# Fitting a helical minibinder to a GrpB family protein

This site on a GrpB family protein poses a mixed chemical problem. Its loops carry aliphatic and aromatic side chains, while the nearby strands present acids, glutamines and histidines. A binder has to cover the greasy parts without stripping water from polar groups that it cannot offer a new partner.

The target sequence is: MPSEWFDKPGGEPVELYESDPLWPLIAAEWTNRIQSNILPTLARVEHVGSTSIPGLIAKPVLDLQIAVPDLNDEAAYRTGLESLGLVLRQREPDHRFFRPPAGEPRLVHVHVCEQ

The starting design, a 91-residue minibinder, is: SSEKERKEFEEVAAKARKLFDEGTAESQAEALILLIKGNQKSKDPEIRRAYAKVFGEAWDRAAQNPDGGSGKKPSYTEFRRAFEERKKALQ

In silico complex, binder last:
């Protein structure tokens, strides 16, 4: 396969930042906001992706995983995530992907999967 | 960055891409682990950035499935399980 798989999912210049000790705190703040907008017993939130790996330089985009009881019950989580400014971008059988709308800073990516 | 570390990076990145292209949850997880190991081993800041860049691109492809759910790619949850299991073994 061509090397451009590793070069360009989105084609934008890569801007990497040293591992930021604030990233876990920002992830915890997003977790609190998500749980406030989705019933706390419905979702478990985990910090994942490049910014969750200690010492790894990364784009400053937080990846969060939400595990919900029933992924197909989108009403249980979609309205809450949309109220936080996130937009559903992809549906897959075991996964929904949310991020801020185009034109806004891409501070966070949210991955919804089934418990 | 030294020429020796740059050549090592190119070899590891090529191996990781080959594993990633095999297209199983296990082979993609292994590819990402190789990139973490290369990053942790290197003392050259530019080479560490190169590993991290390739890792981020690979993670995004595995986790976001930018081709819209093609039947050729592992499911998100299969990839996450395989990666977390291997990450625990690394630590």
């Amino acid at each position: 396969m061509p090397s451009e798989w590793f070069d360009k999912p989105g084609g934008e210049p890569v801007e990497l930042y040293e591992s930021d000790p604030l990233w876990p705190l920002i992830a915890a703040e997003w977790t609190n906001r998500i749980q406030s907008n989705i019933l706390p017993t419905l979702a478990r939130v985990e910090h994942v992706g490049s910014t969750s790996i200690p010492g790894l330089i990364a784009k400053p985009v937080l990846d969060l995983q939400i595990a919900v009881p029933d992924l197909n019950d989108e009403a249980a989580y979609r309205t809450g995530l949309e109220s936080l400014g996130l937009v559903l971008r992809q549906r897959e059988p075991d996964h929904r992907f949310f991020r801020p709308p185009a034109g806004e800073p891409r501070l966070v990516h949210v991955h919804v999967c089934e418990q | 960055s030294s020429e020796k570390e740059r050549k090592e990076f190119e070899e590891v990145a090529a191996k990781a891409r080959k594993l990633f292209d095999e297209g199983t949850a296990e082979s993609q997880a292994e590819a990402l682990i190789l990139l973490i190991k290369g990053n942790q081993k290197s003392k050259d800041p530019e080479i560490r950035r190169a590993y991290a860049k390739v890792f981020g691109e690979a993670w995004d492809r595995a986790a976001q499935n930018p081709d819209g759910g093609s039947g050729k790619k592992p499911s998100y949850t299969e990839f996450r399980r395989a990666f977390e299991e291997r990450k625990k073994a690394l630590q």

Nothing here is measured in a lab: both the structures and the effect of each change are computed predictions.

## Helix 3 and the surrounding contacts

Trial 1 applies K53L and S75Y to the starting design, and the pair is predicted to be binding-neutral. In binder helix 3, Leu53 keeps the lysine's contact with target Val14 and also reaches target Pro2. In the binder's loop, Tyr75 trades the serine's hydrogen bond to target Asp94 for a backbone one, while binder Asn65 loses its hydrogen bond to target Glu92. These look like roughly even exchanges, and neither change is kept.

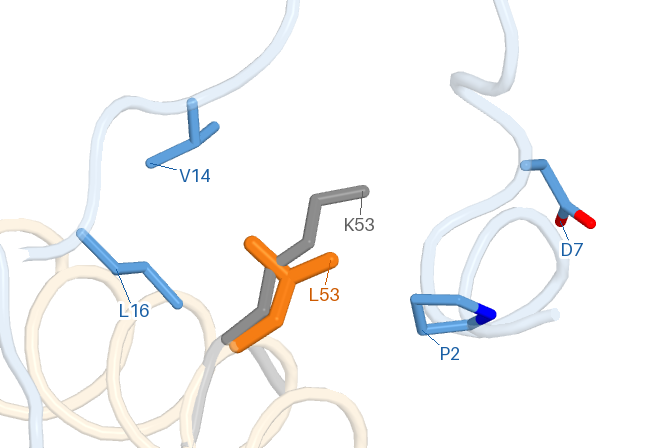
K53L beside target Pro2, Val14 and Leu16, with the old side chain in gray, the new one in orange and the target's residues in blue. These views use one predicted model apiece and draw its polar contacts as dashes; the text goes by what most predictions agree on, which may be fewer bonds.

In trial 2, the R49A and R61I variant ranks lower for predicted binding than the starting design. Both positions are in helix 3, where Arg49 lies against target Ile57 and Arg61 only grazes target Phe6. Alanine would remove the long carbon stem that lets arginine cover a hydrophobic neighbor, but the variant cannot be placed reliably on the target, so that explanation is a guess. Both changes are dropped.

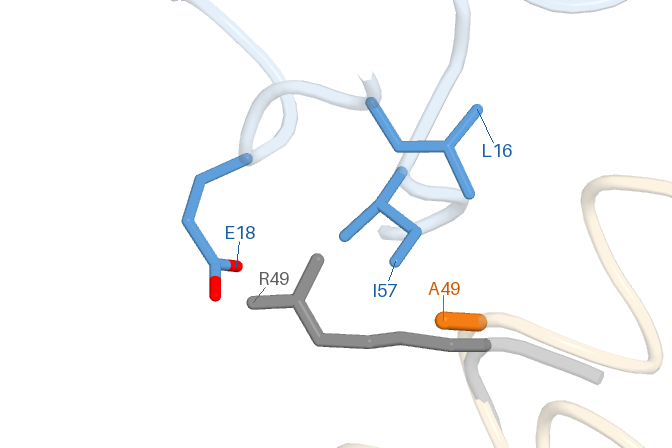
R49A with target Leu16, Glu18 and Ile57.

Trial 3, A13V with Y76I, is expected to strongly disfavor complex formation. Binder Ala13, in helix 1, has no consistent target contact. Binder Tyr76, in helix 4, hydrogen-bonds to target Gln65 and nestles against target His95, His111 and Cys113. No dependable bound structure emerges, but isoleucine has neither the ring nor the hydroxyl, which makes Y76I the likelier cause. The starting design stays.

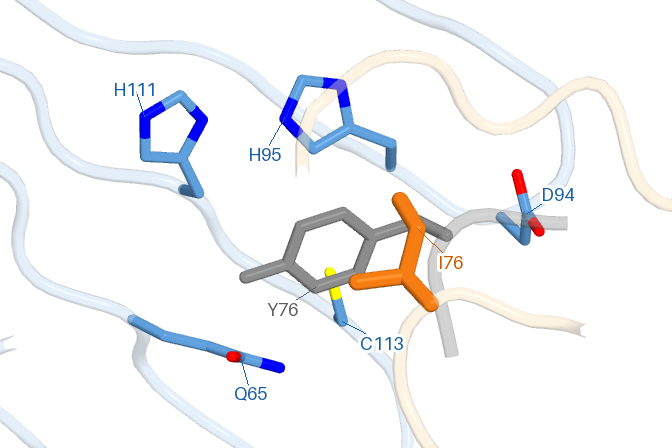
Y76I among target Gln65, His95, His111 and Cys113.

Trial 4 places N39D in helix 2 and A63S in helix 3, and together they are predicted to favor binding by a large margin. Binder Asp39 rests on target Leu56 as the asparagine does, and Ser63, like the alanine, just brushes target His95 and His111.

The new interactions appear elsewhere. Binder Arg48 hydrogen-bonds to the backbone of target Gly55, and binder Asp60 forms a salt bridge with target Lys59, although binder Lys53 leaves target Val14. The new carboxylate might help orient Arg48, but neither change can take the credit alone. Both are carried forward in the best design so far.

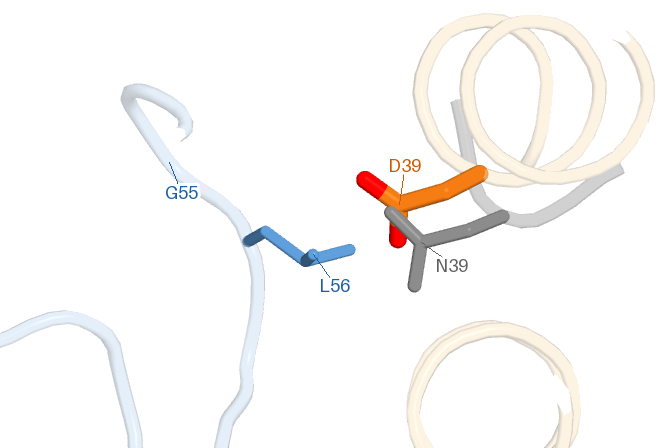
N39D next to target Gly55 and Leu56.

Applied to the best design so far, F55H and W59L in trial 5 are predicted to disfavor binding heavily. These helix 3 positions cover adjacent patches: binder Phe55 spans target Ser50, Ile53 and Leu56, and binder Trp59 lies over target Val48, Gly49 and Asp63. Of those target partners, His55 keeps only Leu56, and Leu59 keeps none, merely skimming Ser50. The binder also shifts on the target. A more polar ring and a smaller side chain probably leave too much surface uncovered, and both are discarded.

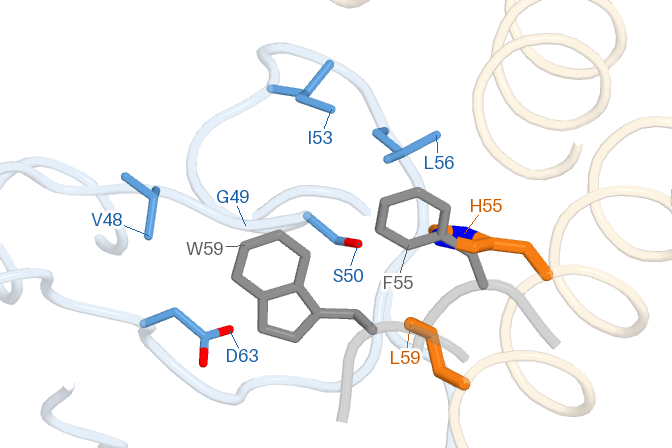
F55H and W59L with target Val48, Gly49, Ser50, Ile53, Leu56 and Asp63.

## The rim of the interface

In trial 6, the A50V and N65F variant ranks about level with the best design so far for predicted binding. Val50, in binder helix 3, reaches target Met1 and Ser3, where alanine has no regular partner. In the binder's loop, Phe65 loses the backbone hydrogen bond to target Gln90, but binder Gln64 picks one up. That handover may cushion the loss, and the added contact with the target's N-terminus brings no evident net gain. Neither change is adopted.

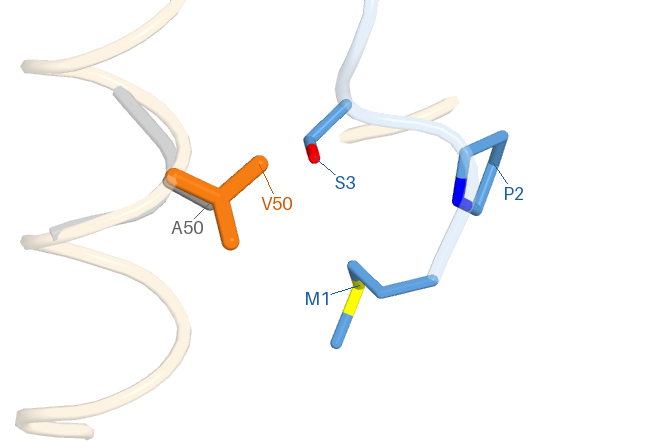
A50V near target Met1, Pro2 and Ser3.

Trial 7, R61S with R80L, is expected to leave complex formation essentially unaffected. Binder position 61 has no lasting contact either way. In helix 4, Arg80 forms a salt bridge with target Glu46, hydrogen-bonds to target Gln65 and leans on target Val48. Leucine gives up both polar links but packs against the last two residues. An unfavorable approach of binder Glu84 to target Glu46 also disappears, perhaps offsetting the cost. The pair is not kept.

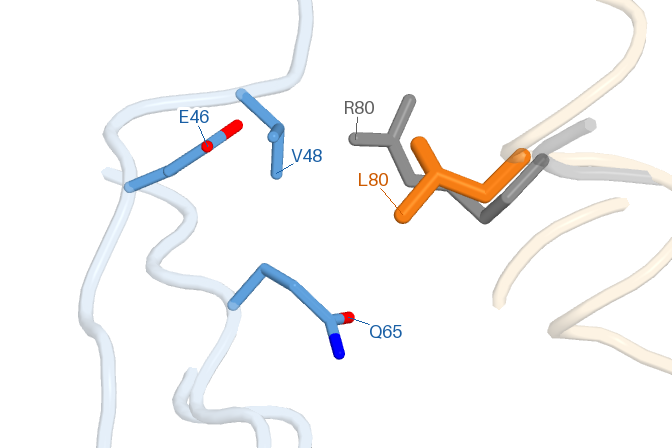
R80L with target Glu46, Val48 and Gln65.

Trial 8 puts A13L in helix 1 and R61Y in helix 3, with a neutral predicted influence on binding. Neither position engages the target consistently, before or after. Binder Lys53 regains target Val14, while the salt bridges from binder Arg49 to target Glu18 and from binder Asp60 to target Lys59 vanish. This suggests that neither bridge is essential. The best design so far is unchanged.

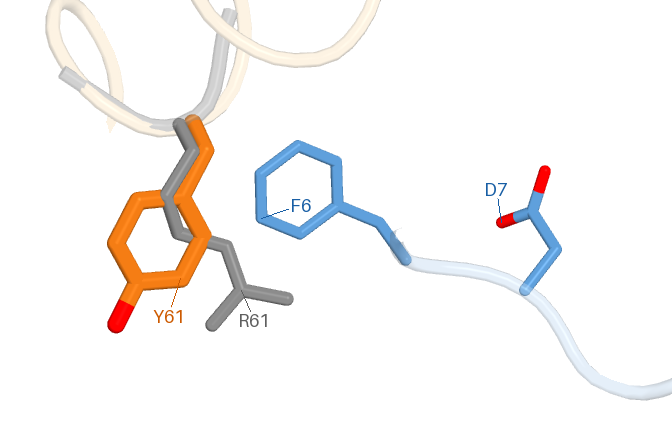
R61Y beside target Phe6 and Asp7.

Applied to the best design so far, A52G and E57V in trial 9 are predicted to favor binding. Both helix 3 positions end up touching less. Binder Ala52 sits against target Ile57, whereas Gly52 only grazes it and target Leu56. Binder Glu57 lies on target Phe6, whereas Val57 just brushes target Trp5. The contacts do not explain the gain, although removing a carboxylate near the target's acidic, aromatic N-terminal stretch could help. Both changes are carried forward.

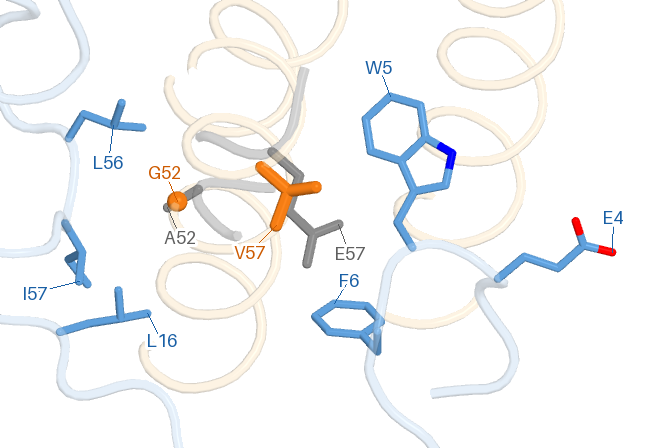
E57V and A52G with target Trp5, Phe6, Leu56 and Ile57.

In trial 10, the F9Y and E78L variant ranks about equally with this updated design for predicted binding. In binder helix 1, Tyr9 makes glancing contact with target Trp5 and Asp7, where phenylalanine has no stable partner. Position 78, in helix 4, stays out of the interface. Other binder residues gain contacts with target Phe6 and Pro9 to no apparent benefit, and the pair is left behind.

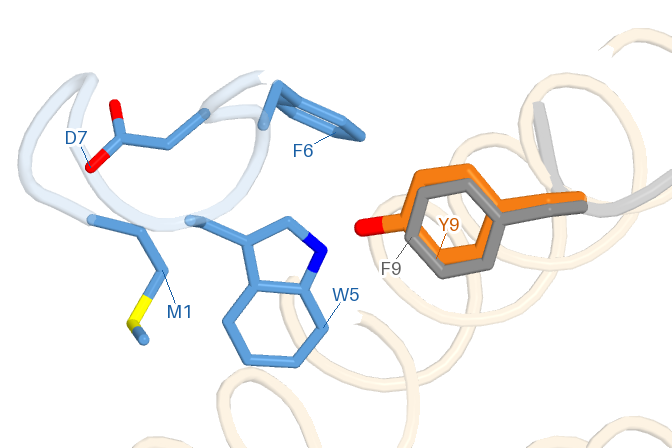
F9Y near target Trp5, Phe6 and Asp7.

## The aromatic side chains of helices 3 and 4

Trial 11, F9V with W59L, is expected to strongly disfavor complex formation. Binder Phe9 has no regular target contact, but Trp59 covers target Val48, Gly49 and Asp63 and, in this design, hydrogen-bonds to that aspartate. The variant yields no trustworthy bound arrangement and is dropped. Two large setbacks now share W59L, which points to the indole: a flat ring can lie close over a glycine and donate a hydrogen bond, and leucine offers neither feature.

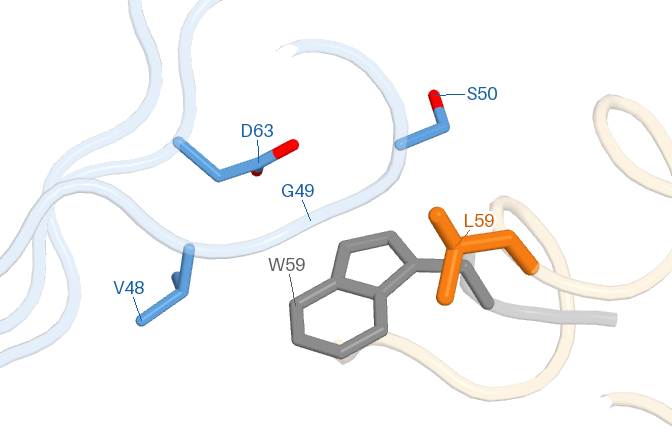
W59L with target Val48, Gly49, Ser50 and Asp63.

Trial 12 brings W59Q and R80Y into the binding region, and they are predicted to weaken binding severely. The new contacts are unknown because the complex cannot be modelled with confidence. Glutamine can donate a hydrogen bond but lacks tryptophan's broad face for target Val48 and Gly49, and tyrosine cannot replace arginine's salt bridge to target Glu46. Since binder position 80 tolerates leucine, I suspect W59Q more, though the bulky tyrosine may contribute. Neither is retained.

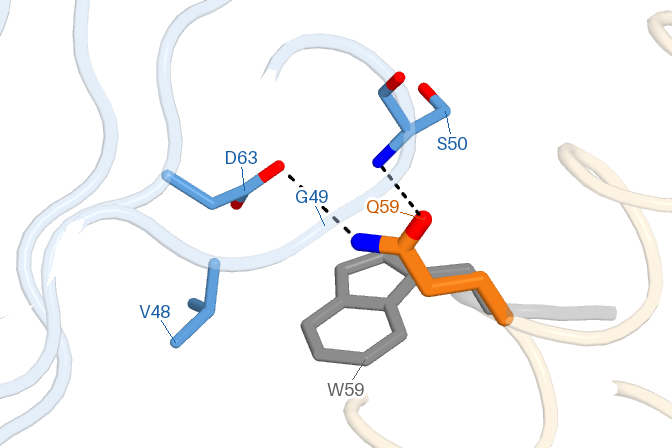
W59Q facing target Val48, Gly49, Ser50 and Asp63.

Applied to the best design so far, D39Y and Y76L in trial 13 are predicted to disfavor binding greatly. Binder Tyr39 keeps target Leu56 and adds a hydrogen bond to the backbone of target Gly55, while binder Arg48 loses its own. Binder Leu76 still contacts target Asp94, His95 and Cys113 but lets go of Gln65 and His111, and the binder shifts position. As with isoleucine, an aliphatic side chain seems a poor match for this polar pocket, although D39Y may share the blame. Both are set aside.

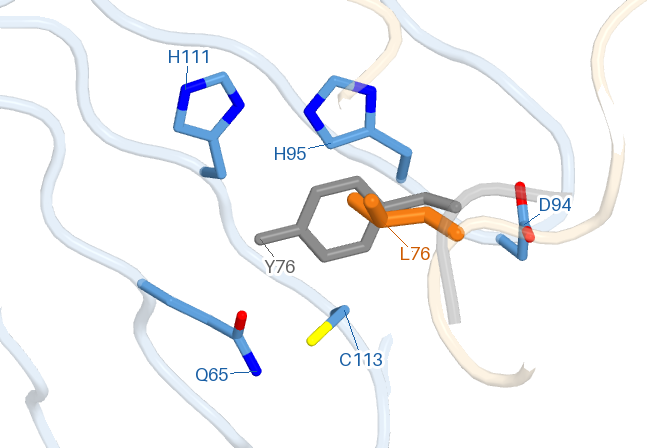
Y76L among target Gln65, Asp94, His95, His111 and Cys113.

In trial 14, the F9W and F55L variant ranks far below the best design so far for predicted binding. Binder position 9 remains without a consistent contact. Binder Leu55 holds target Leu56 but loses Ser50 and Ile53, just as histidine does. Because leucine is hydrophobic, the two results suggest that greasiness is not enough and that the phenyl ring's reach matters. The changes are dropped.

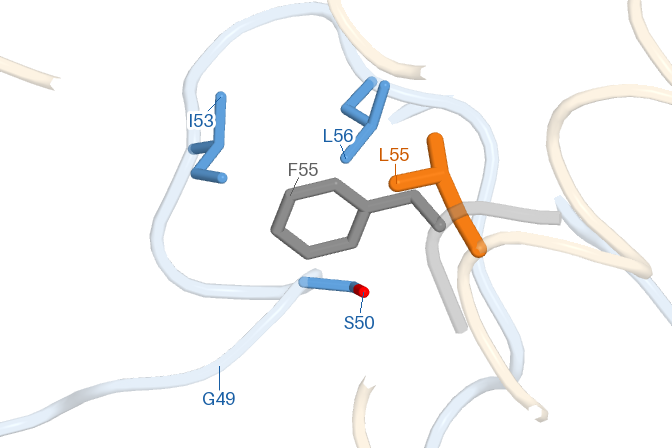
F55L with target Ser50, Ile53 and Leu56.

## Around target Trp5 and the Leu56 loop

Trial 15, D39L with V54L, is expected to disfavor complex formation. Binder position 39 still meets target Leu56, and position 54, in helix 3, still meets target Trp5, so the contacts leave the decline unexplained. Losing the carboxylate or crowding the tryptophan are both possible causes. Neither change is kept.

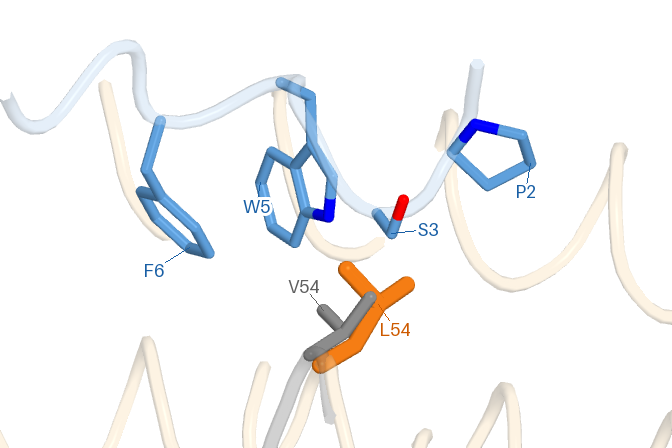
V54L beside target Pro2, Trp5 and Phe6.

Trial 16 places F20M in helix 1 and I36L in helix 2, with a neutral computed influence on binding. Binder Met20 takes over the phenylalanine's contact with target Trp5, while Leu36 keeps target Ile53 and adds Leu56. These positions appear to accept more than one hydrophobic shape. The best design so far stands.

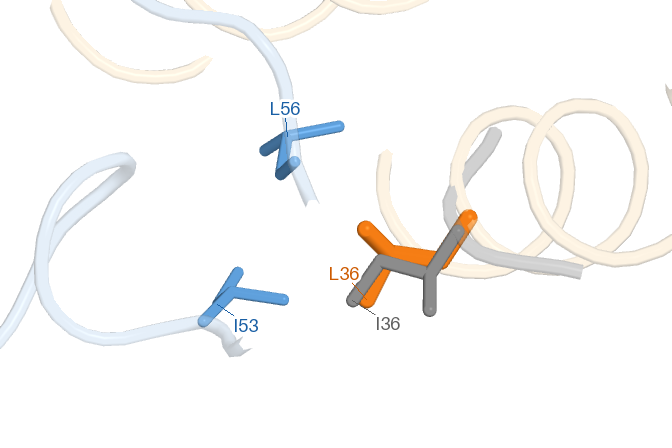
I36L with target Ile53 and Leu56.

Applied to the best design so far, R17Y and S63N in trial 17 are predicted to disfavor binding. In binder helix 1, Tyr17 keeps the arginine's contact with target Trp5 and adds Pro2. Binder Asn63, like serine, only skims target His95 and His111. However, binder Trp59 no longer packs against target Asp63, and binder Asn65 loses its backbone hydrogen bond to target Gln90. The larger asparagine may disturb its neighbors, but it is not tested alone. Both changes are discarded.

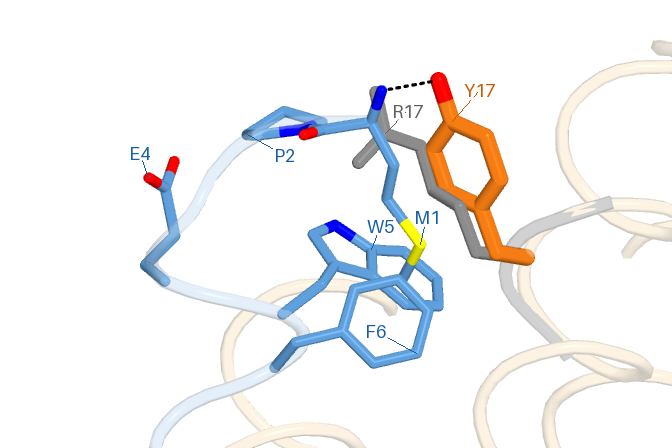
R17Y near target Pro2, Glu4 and Trp5.

In trial 18, the R48W and A50P variant ranks far lower for predicted binding than the best design so far. Binder Trp48 lies against target Ile57 but gives up the arginine's hydrogen bond to the backbone of target Gly55. Binder Pro50, like alanine, has no regular target contact, yet it lacks a backbone NH and may distort helix 3. Either could account for the drop, and neither is carried forward.

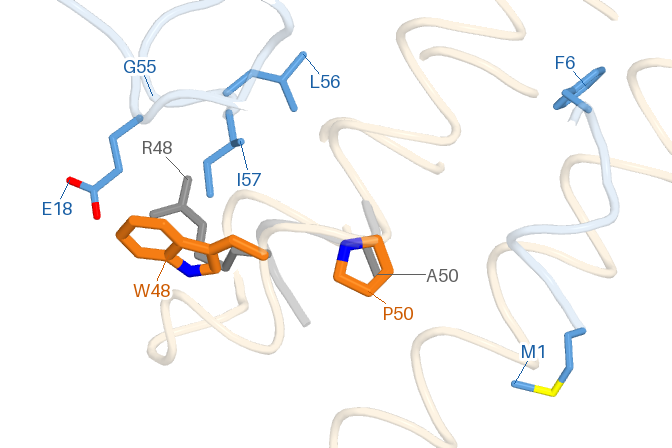
R48W and A50P with target Gly55, Leu56 and Ile57.

## The interface as a whole

The overall best design comes from trial 9. It carries N39D, A52G, E57V and A63S, ranks far above the start for predicted binding, and has a confidently modelled interface.

Its sequence is: SSEKERKEFEEVAAKARKLFDEGTAESQAEALILLIKGDQKSKDPEIRRAYGKVFGVAWDRASQNPDGGSGKKPSYTEFRRAFEERKKALQ

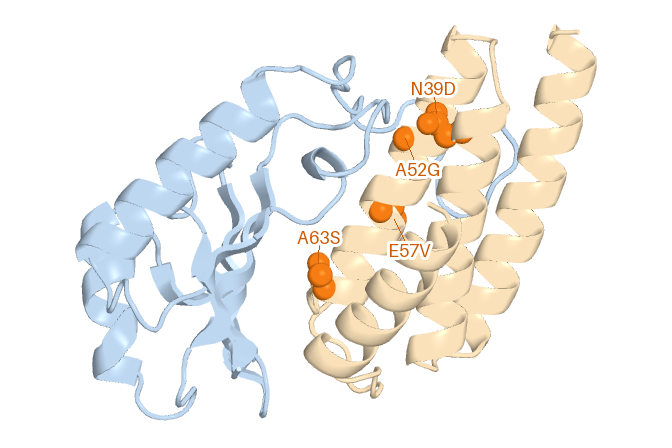
The whole final complex, with the target in pale blue, the binder in pale orange and the side chains that differ from the start as orange spheres.

Because every trial pairs two changes, preferences at single positions are inferences. The predictions most clearly favor three binder aromatics: Phe55 to span target Ser50, Ile53 and Leu56; Trp59 to cover target Val48 and Gly49 while hydrogen-bonding to Asp63; and Tyr76 to sit against target His95 and His111 while hydrogen-bonding to Gln65.

Around them, the predictions favor binder Asp39 together with Ser63, Gly52 together with Val57, and arginines at 48 and 49 facing the target's Gly55 to Ile57 loop. Binder positions 20 and 36 accept other hydrophobic side chains, and 80 accepts leucine, but extra contacts at the rim bring no clear predicted reward. The changes to avoid are smaller or aliphatic replacements for the three aromatics and, more tentatively, large hydrophobic residues at 39, more bulk at 63 and proline within helix 3.